# Designing a nanobody against an Umezawaea SH3 domain-containing protein

The target is an SH3 domain-containing protein from Umezawaea: MRIAKTAIAVGLATGVLLGGAAQAQAQDEVAAKSWFYRVTTWHDATVRSCPATACAVDQEFPLMAAGKTNTASCWLHGETVTDLGYTNDVWVKLERGDNVAKYVSAVYLVGDEYGNIPADSVCAP

The starting nanobody, numbered sequentially along its chain: EVKLVESGGGLVQPGGSLRLSCAASGSISSFQLIGWYRQTPGKQRDLVADIIGDGSTDYGDSVKGRFTISRDNTKNTVYLQMNSLKPEDTAVYYCYGYLGNSDAYWGQGTQVTVSS

This is the structural model for those sequences.
Amino acid sequence: MRIAKTAIAVGLATGVLLGGAAQAQAQDEVAAKSWFYRVTTWHDATVRSCPATACAVDQEFPLMAAGKTNTASCWLHGETVTDLGYTNDVWVKLERGDNVAKYVSAVYLVGDEYGNIPADSVCAP
Amino acid sequence: EVKLVESGGGLVQPGGSLRLSCAASGSISSFQLIGWYRQTPGKQRDLVADIIGDGSTDYGDSVKGRFTISRDNTKNTVYLQMNSLKPEDTAVYYCYGYLGNSDAYWGQGTQVTVSS
Repeated sequence: MRIAKTAIAVGLATGVLLGGAAQAQAQDEVAAKSWFYRVTTWHDATVRSCPATACAVDQEFPLMAAGKTNTASCWLHGETVTDLGYTNDVWVKLERGDNVAKYVSAVYLVGDEYGNIPADSVCAP
Repeated sequence: EVKLVESGGGLVQPGGSLRLSCAASGSISSFQLIGWYRQTPGKQRDLVADIIGDGSTDYGDSVKGRFTISRDNTKNTVYLQMNSLKPEDTAVYYCYGYLGNSDAYWGQGTQVTVSS
């Protein structure tokens, strides 16, 4: 899987004091946060109700076809999927506005092992 | 208080066009995601289109190539241009959006009816 992105900046954590020399340490603890990302398939990906292949297929959006882009909010570890020469245990939560949980295996996503979702954008438990 | 208000629905013949508008009471540029879903009676809402914070767009498969979502921050409005309308596009169209990691905000909906 091609690596597309590495998180470069850990942004300001809280109340950063921006004196000259102290600025470097504060940067490591603060990251800009986004809530939504685009993910793109390179191969058909079945959309599941939880992060495993035994989970039910979504009734209204069962398939994210190859070459399609969709909105995602976070990633998490789930069932390890090995397919087409790739292995990945990361799953990505899709957001489609209906408040119904939807997941795809990142093994089918373009980009790094997280489908280009930042590594710190982990789904809440 | 954030409100989303849709307008522009109506009756149109197959092959016709409509433009839906969604006006926001707050700044539309503050939405991390904003877009459109539609619903027919007895069915779950179906994605039509959305825009996320980086400006990229996405579309439901049945409308791709026929519908275009756009945003005008100076008018605090998101638009859905619907071309080549078909009877199966008949639905209530809802504007929706997220300001952060909270639940989506939804409009009241506007009826679109495509009928000869």

All structures and binding effects here are computed, and none is measured.

## CDR2 and the target's R38

What does S56T do in the binder's CDR2?

Prediction: Computed binding is essentially unchanged. Threonine keeps serine's backbone hydrogen bond to target R38 but loses the other hydrogen bond and the packing. New contacts from binder D103 and A104, including both with target N99, may compensate. The starting design remains the current lead.

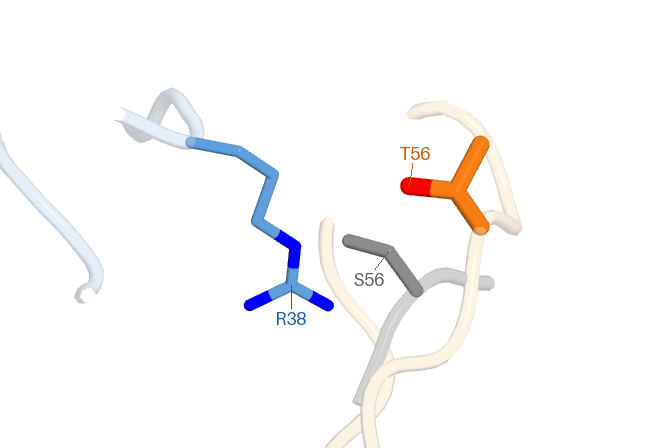
S56T beside target R38, with the old side chain gray, the new one orange and target residues blue. Each close-up shows one of several predicted models, with close polar atoms joined by dashes; the discussion ignores those that don't recur across predictions.

What about I52T, in the same loop?

Prediction: The modelled interaction gets weaker. Isoleucine lies against target F36, Y37 and R38, whereas the threonine design has no reliable placement. A smaller, more polar side chain probably covers this patch less well.

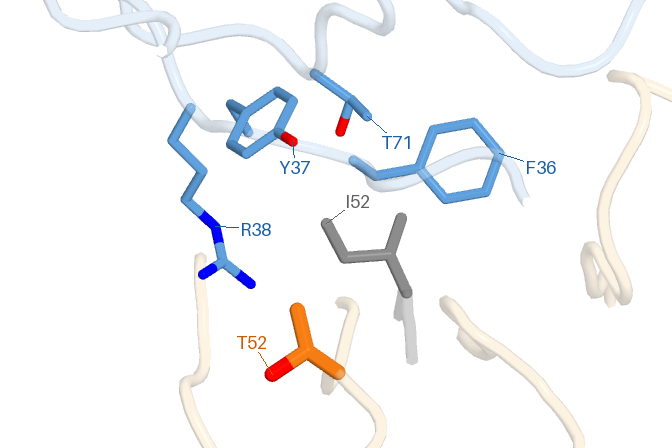
I52T with target F36, Y37, R38 and T71.

How does D50S fare, also in CDR2?

Prediction: It is computed to be unfavorable. Aspartate forms a salt bridge with target R38 and a hydrogen bond with T71. The variant's binding geometry is uncertain, but losing the negative charge is a plausible cause.

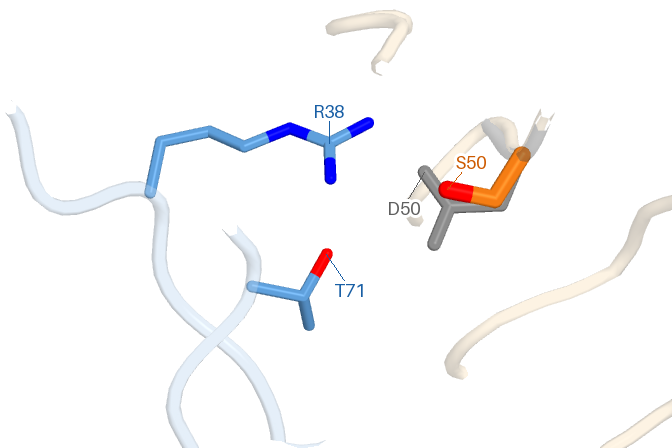
D50S overlaid on the earlier pose, with target R38 and T71.

## CDR3 and its neighboring loops

What happens with L33F in CDR1 and N101Q in CDR3?

Prediction: Predicted affinity decreases. In the current lead, L33 rests on target F36 and T71, and N101 on target W35. Both replacements are larger and might crowd these contacts, though no clear pose emerges to implicate either.

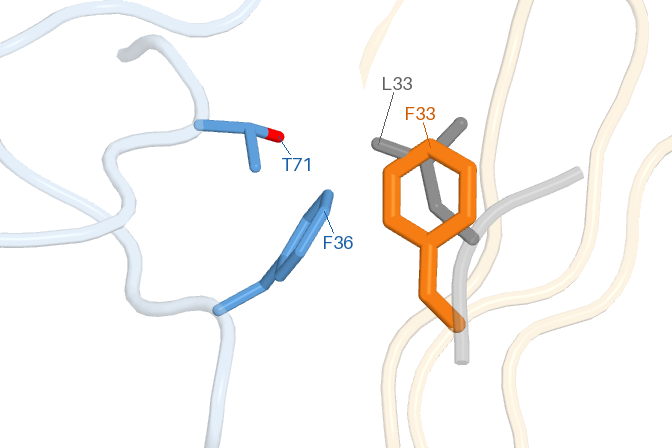
L33F with target F36 and T71.

And T57I in CDR2 with A104R in CDR3?

Prediction: The modelled interface improves, making this the current lead. The pose shifts, and binder position 57 only grazes target R38 before and after. Where alanine had no stable contact, R104 forms a salt bridge with target E95. That charge pair is the likelier explanation, although neither substitution is tested alone.

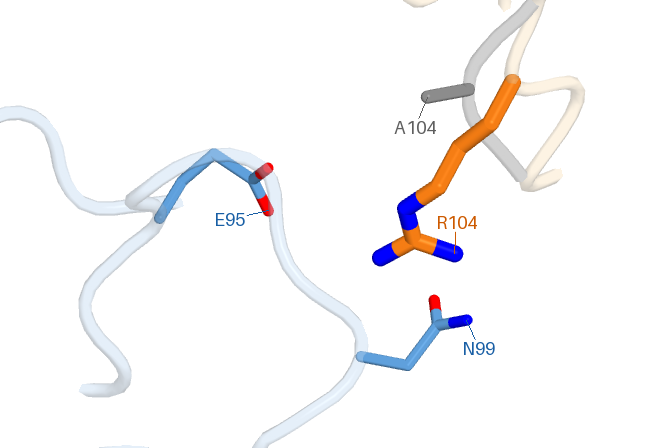
A104R with target E95 and N99, the old binder overlaid on the new pose.

## CDR2 along the target's strands

What follows from two lysines, I52K and S56K?

Prediction: Computed binding goes down sharply, leaving no dependable pose. Binder I52 had covered target F36, Y37 and R38, while S56 hydrogen-bonded to R38. Positive charges so near an arginine would be expected to repel it.

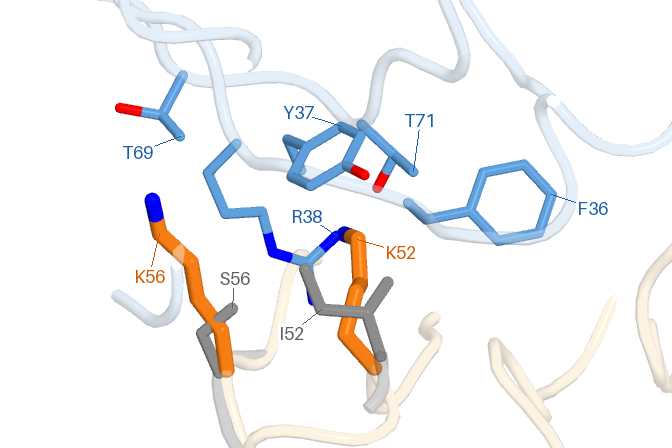
I52K and S56K overlaid on the earlier pose, with target F36, Y37, R38, T69 and T71.

How do D50F and I51V work together?

Prediction: The modelled interface deteriorates badly, and the binder's placement is unresolved. Binder I51 only brushes target R38, but D50 holds it with a salt bridge and a backbone hydrogen bond. Trading that charge for a bulky ring is the stronger suspect, consistent with D50S.

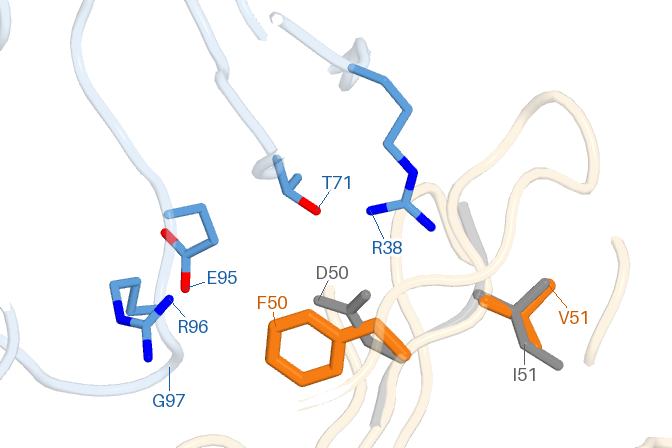
D50F and I51V overlaid on the earlier pose, with target R38, T71 and E95.

## CDR1 and the target's aromatic loop

What is the effect of L33M with D58T in CDR2?

Prediction: The pair is computed to be strongly unfavorable. Binder L33 sits against target F36, while D58 lightly touches target R38 and T69 through T71. Flexible methionine may fit the ring less neatly than leucine, but without a trustworthy pose the cause stays open.

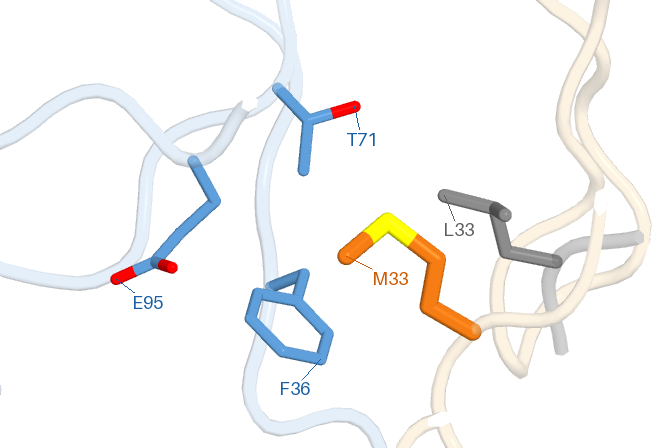
L33M with target F36, T71 and E95.

What if L33F is paired with S102D in CDR3?

Prediction: Predicted affinity decreases steeply, with no settled pose. Binder S102 had no lasting target contact, whereas L33 touched target F36. A second decline involving phenylalanine suggests limited room there, though the added charge could also contribute.

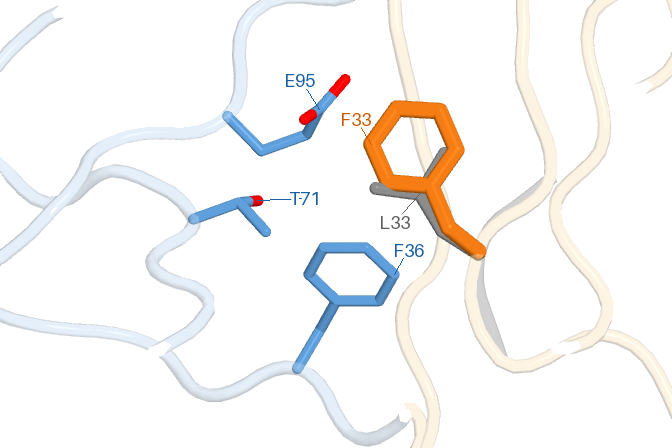
L33F overlaid on the earlier pose, with target F36, T71 and E95.

How about Q32L in CDR1 with D54Y in CDR2?

Prediction: The modelled interaction gets much weaker. Binder Q32 lies along target W35 and F36, and D54 has no consistent partner. Leucine might seem suited to aromatic neighbors, but the variant has no reliable pose, and the contacts do not explain the loss.

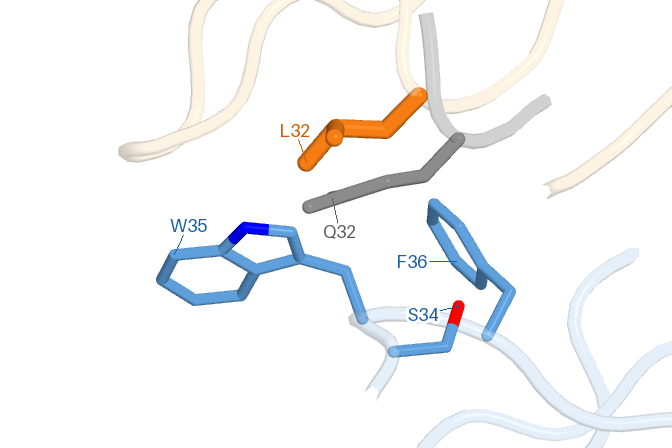
Q32L with target S34, W35 and F36.

## Polar positions around the target's R38

What do two arginines, D58R and CDR3's G100R, bring?

Prediction: Computed binding goes down a long way, and the pose becomes uncertain. Binder D58 skims target R38 and T69 through T71, so reversing its charge may repel R38. Binder G100 has no steady contact, but replacing glycine could restrict its loop.

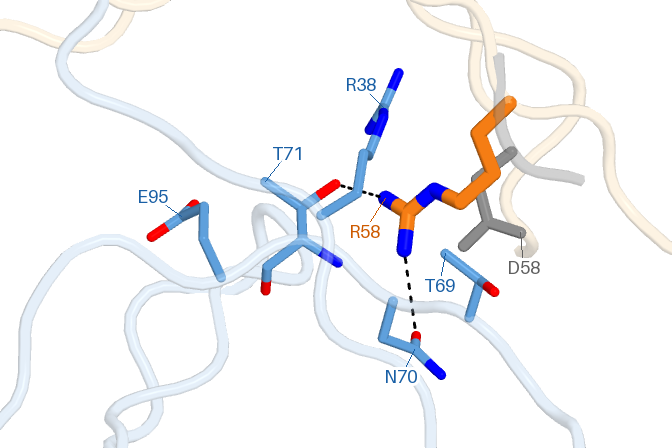
D58R with target R38, T69, N70, T71 and E95.

What about two glutamines, L33Q and D50Q?

Prediction: The modelled interface deteriorates severely. Glutamine offers neither leucine's nonpolar surface for target F36 nor aspartate's charge for target R38. Either loss could matter, and no convincing pose separates them.

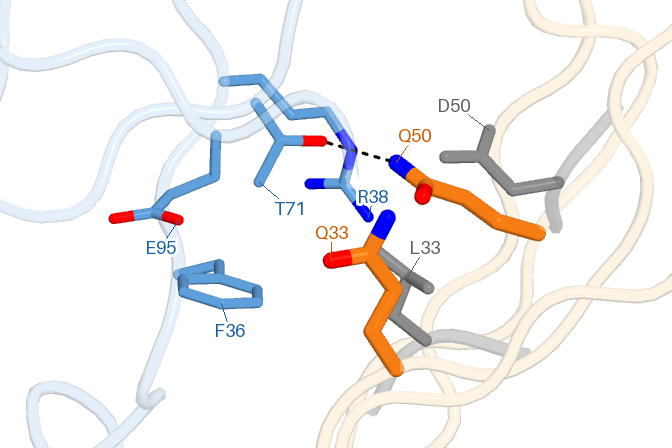
L33Q and D50Q with target F36, R38, T71 and E95.

How does CDR2 respond to S56D and D58N?

Prediction: Predicted affinity increases, and this design becomes the current lead. Binder D56 keeps serine's backbone hydrogen bond to target R38 and trades the other for a salt bridge and packing. Binder N58 replaces glancing contacts with a hydrogen bond to target T69's backbone. Moving the negative charge plausibly gives both positions a better partner.

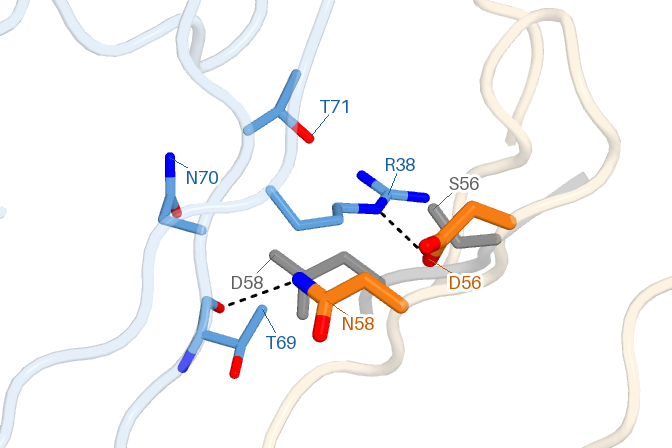
S56D and D58N with target R38, T69, N70 and T71.

What does N58T then do?

Prediction: The modelled interaction gets weaker. Threonine gives up the bond to target T69, instead hydrogen-bonding to and resting on R38. Binder D50 gains a hydrogen bond to target T71 but loses its backbone bond to R38, and binder I52 loses touch with target Y37. Asparagine's longer reach seems to support a better arrangement of the loop.

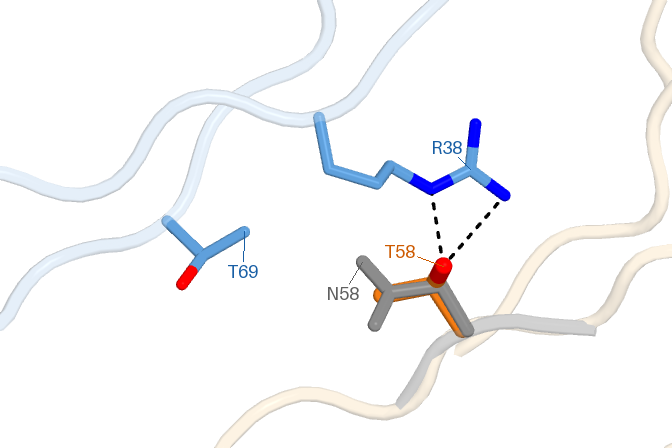
N58T with target R38 and T69, the old binder overlaid on the new pose.

And D56L with N101R in CDR3?

Prediction: This combination is computed to be highly unfavorable and yields no reliable pose. Leucine cannot reproduce D56's salt bridge to target R38, while binder N101 was only grazing target W35. The lost charge pair is a likely factor, though the arginine may contribute.

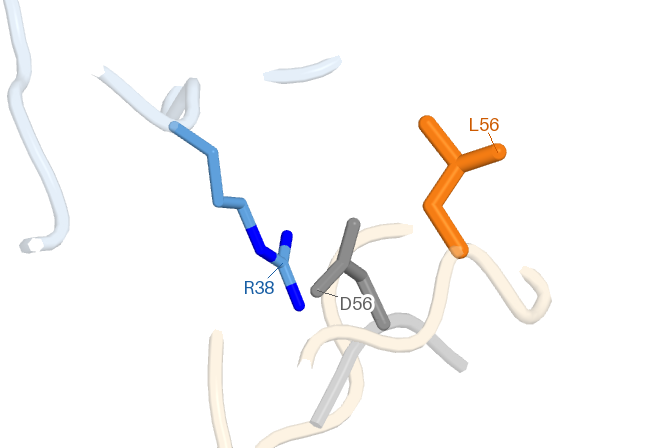
D56L beside target R38.

## CDR3 between the target's F36 and E95

What happens with Y98N?

Prediction: Computed binding goes up substantially, giving a new current lead. Tyrosine lay against target W35 and F36; asparagine keeps the F36 contact and hydrogen-bonds to target E95. Binder R45 also gains a salt bridge with target E60. A small polar side chain may let the surfaces settle together better.

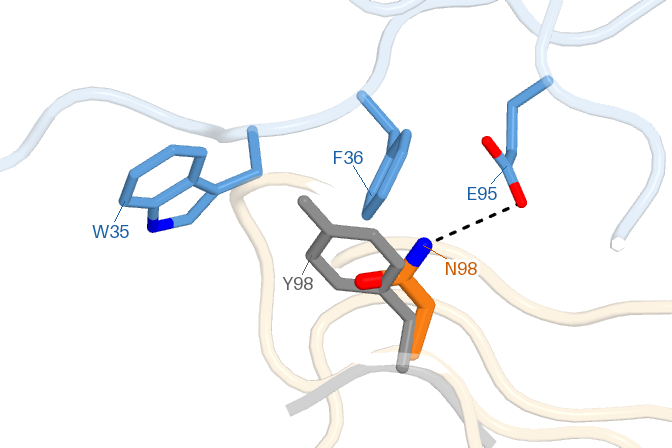
Y98N with target W35, F36 and E95.

## What this target wants

The best design carries S56D, T57I, D58N, Y98N and A104R, and its predicted binding is far stronger than the starting nanobody's, with a confidently modelled interface.

Its sequence: EVKLVESGGGLVQPGGSLRLSCAASGSISSFQLIGWYRQTPGKQRDLVADIIGDGDINYGDSVKGRFTISRDNTKNTVYLQMNSLKPEDTAVYYCYGNLGNSDRYWGQGTQVTVSS

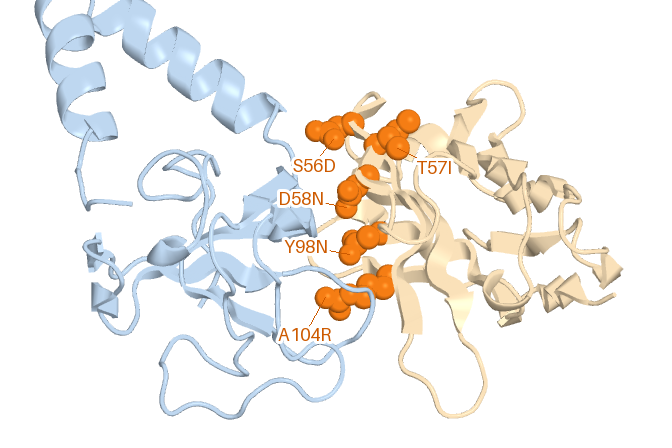
The final complex, target pale blue and binder pale orange, with side chains that differ from the start as orange spheres.

The predictions favor surrounding target R38 with aspartates at binder positions 50 and 56, hydrophobic I52 alongside, and N58 reaching the backbone of target T69. At target E95, they favor a positive charge at binder position 104 and a small hydrogen-bonding amide at 98. Binder Q32 and L33 cover the target's W35 and F36 patch, although their replacements were only tested in pairs.

The modelled interface also draws on unchanged framework residues: binder R45 pairs with target E60 and D98, D61 pairs with target K68, and Y37 and W106 meet target R96 and G97, respectively.

The predictions argue against removing the charge at binder position 50, putting threonine at 52 or 58, or restoring tyrosine at 98. Less conclusively, they disfavor replacing L33 or placing positive charges near target R38.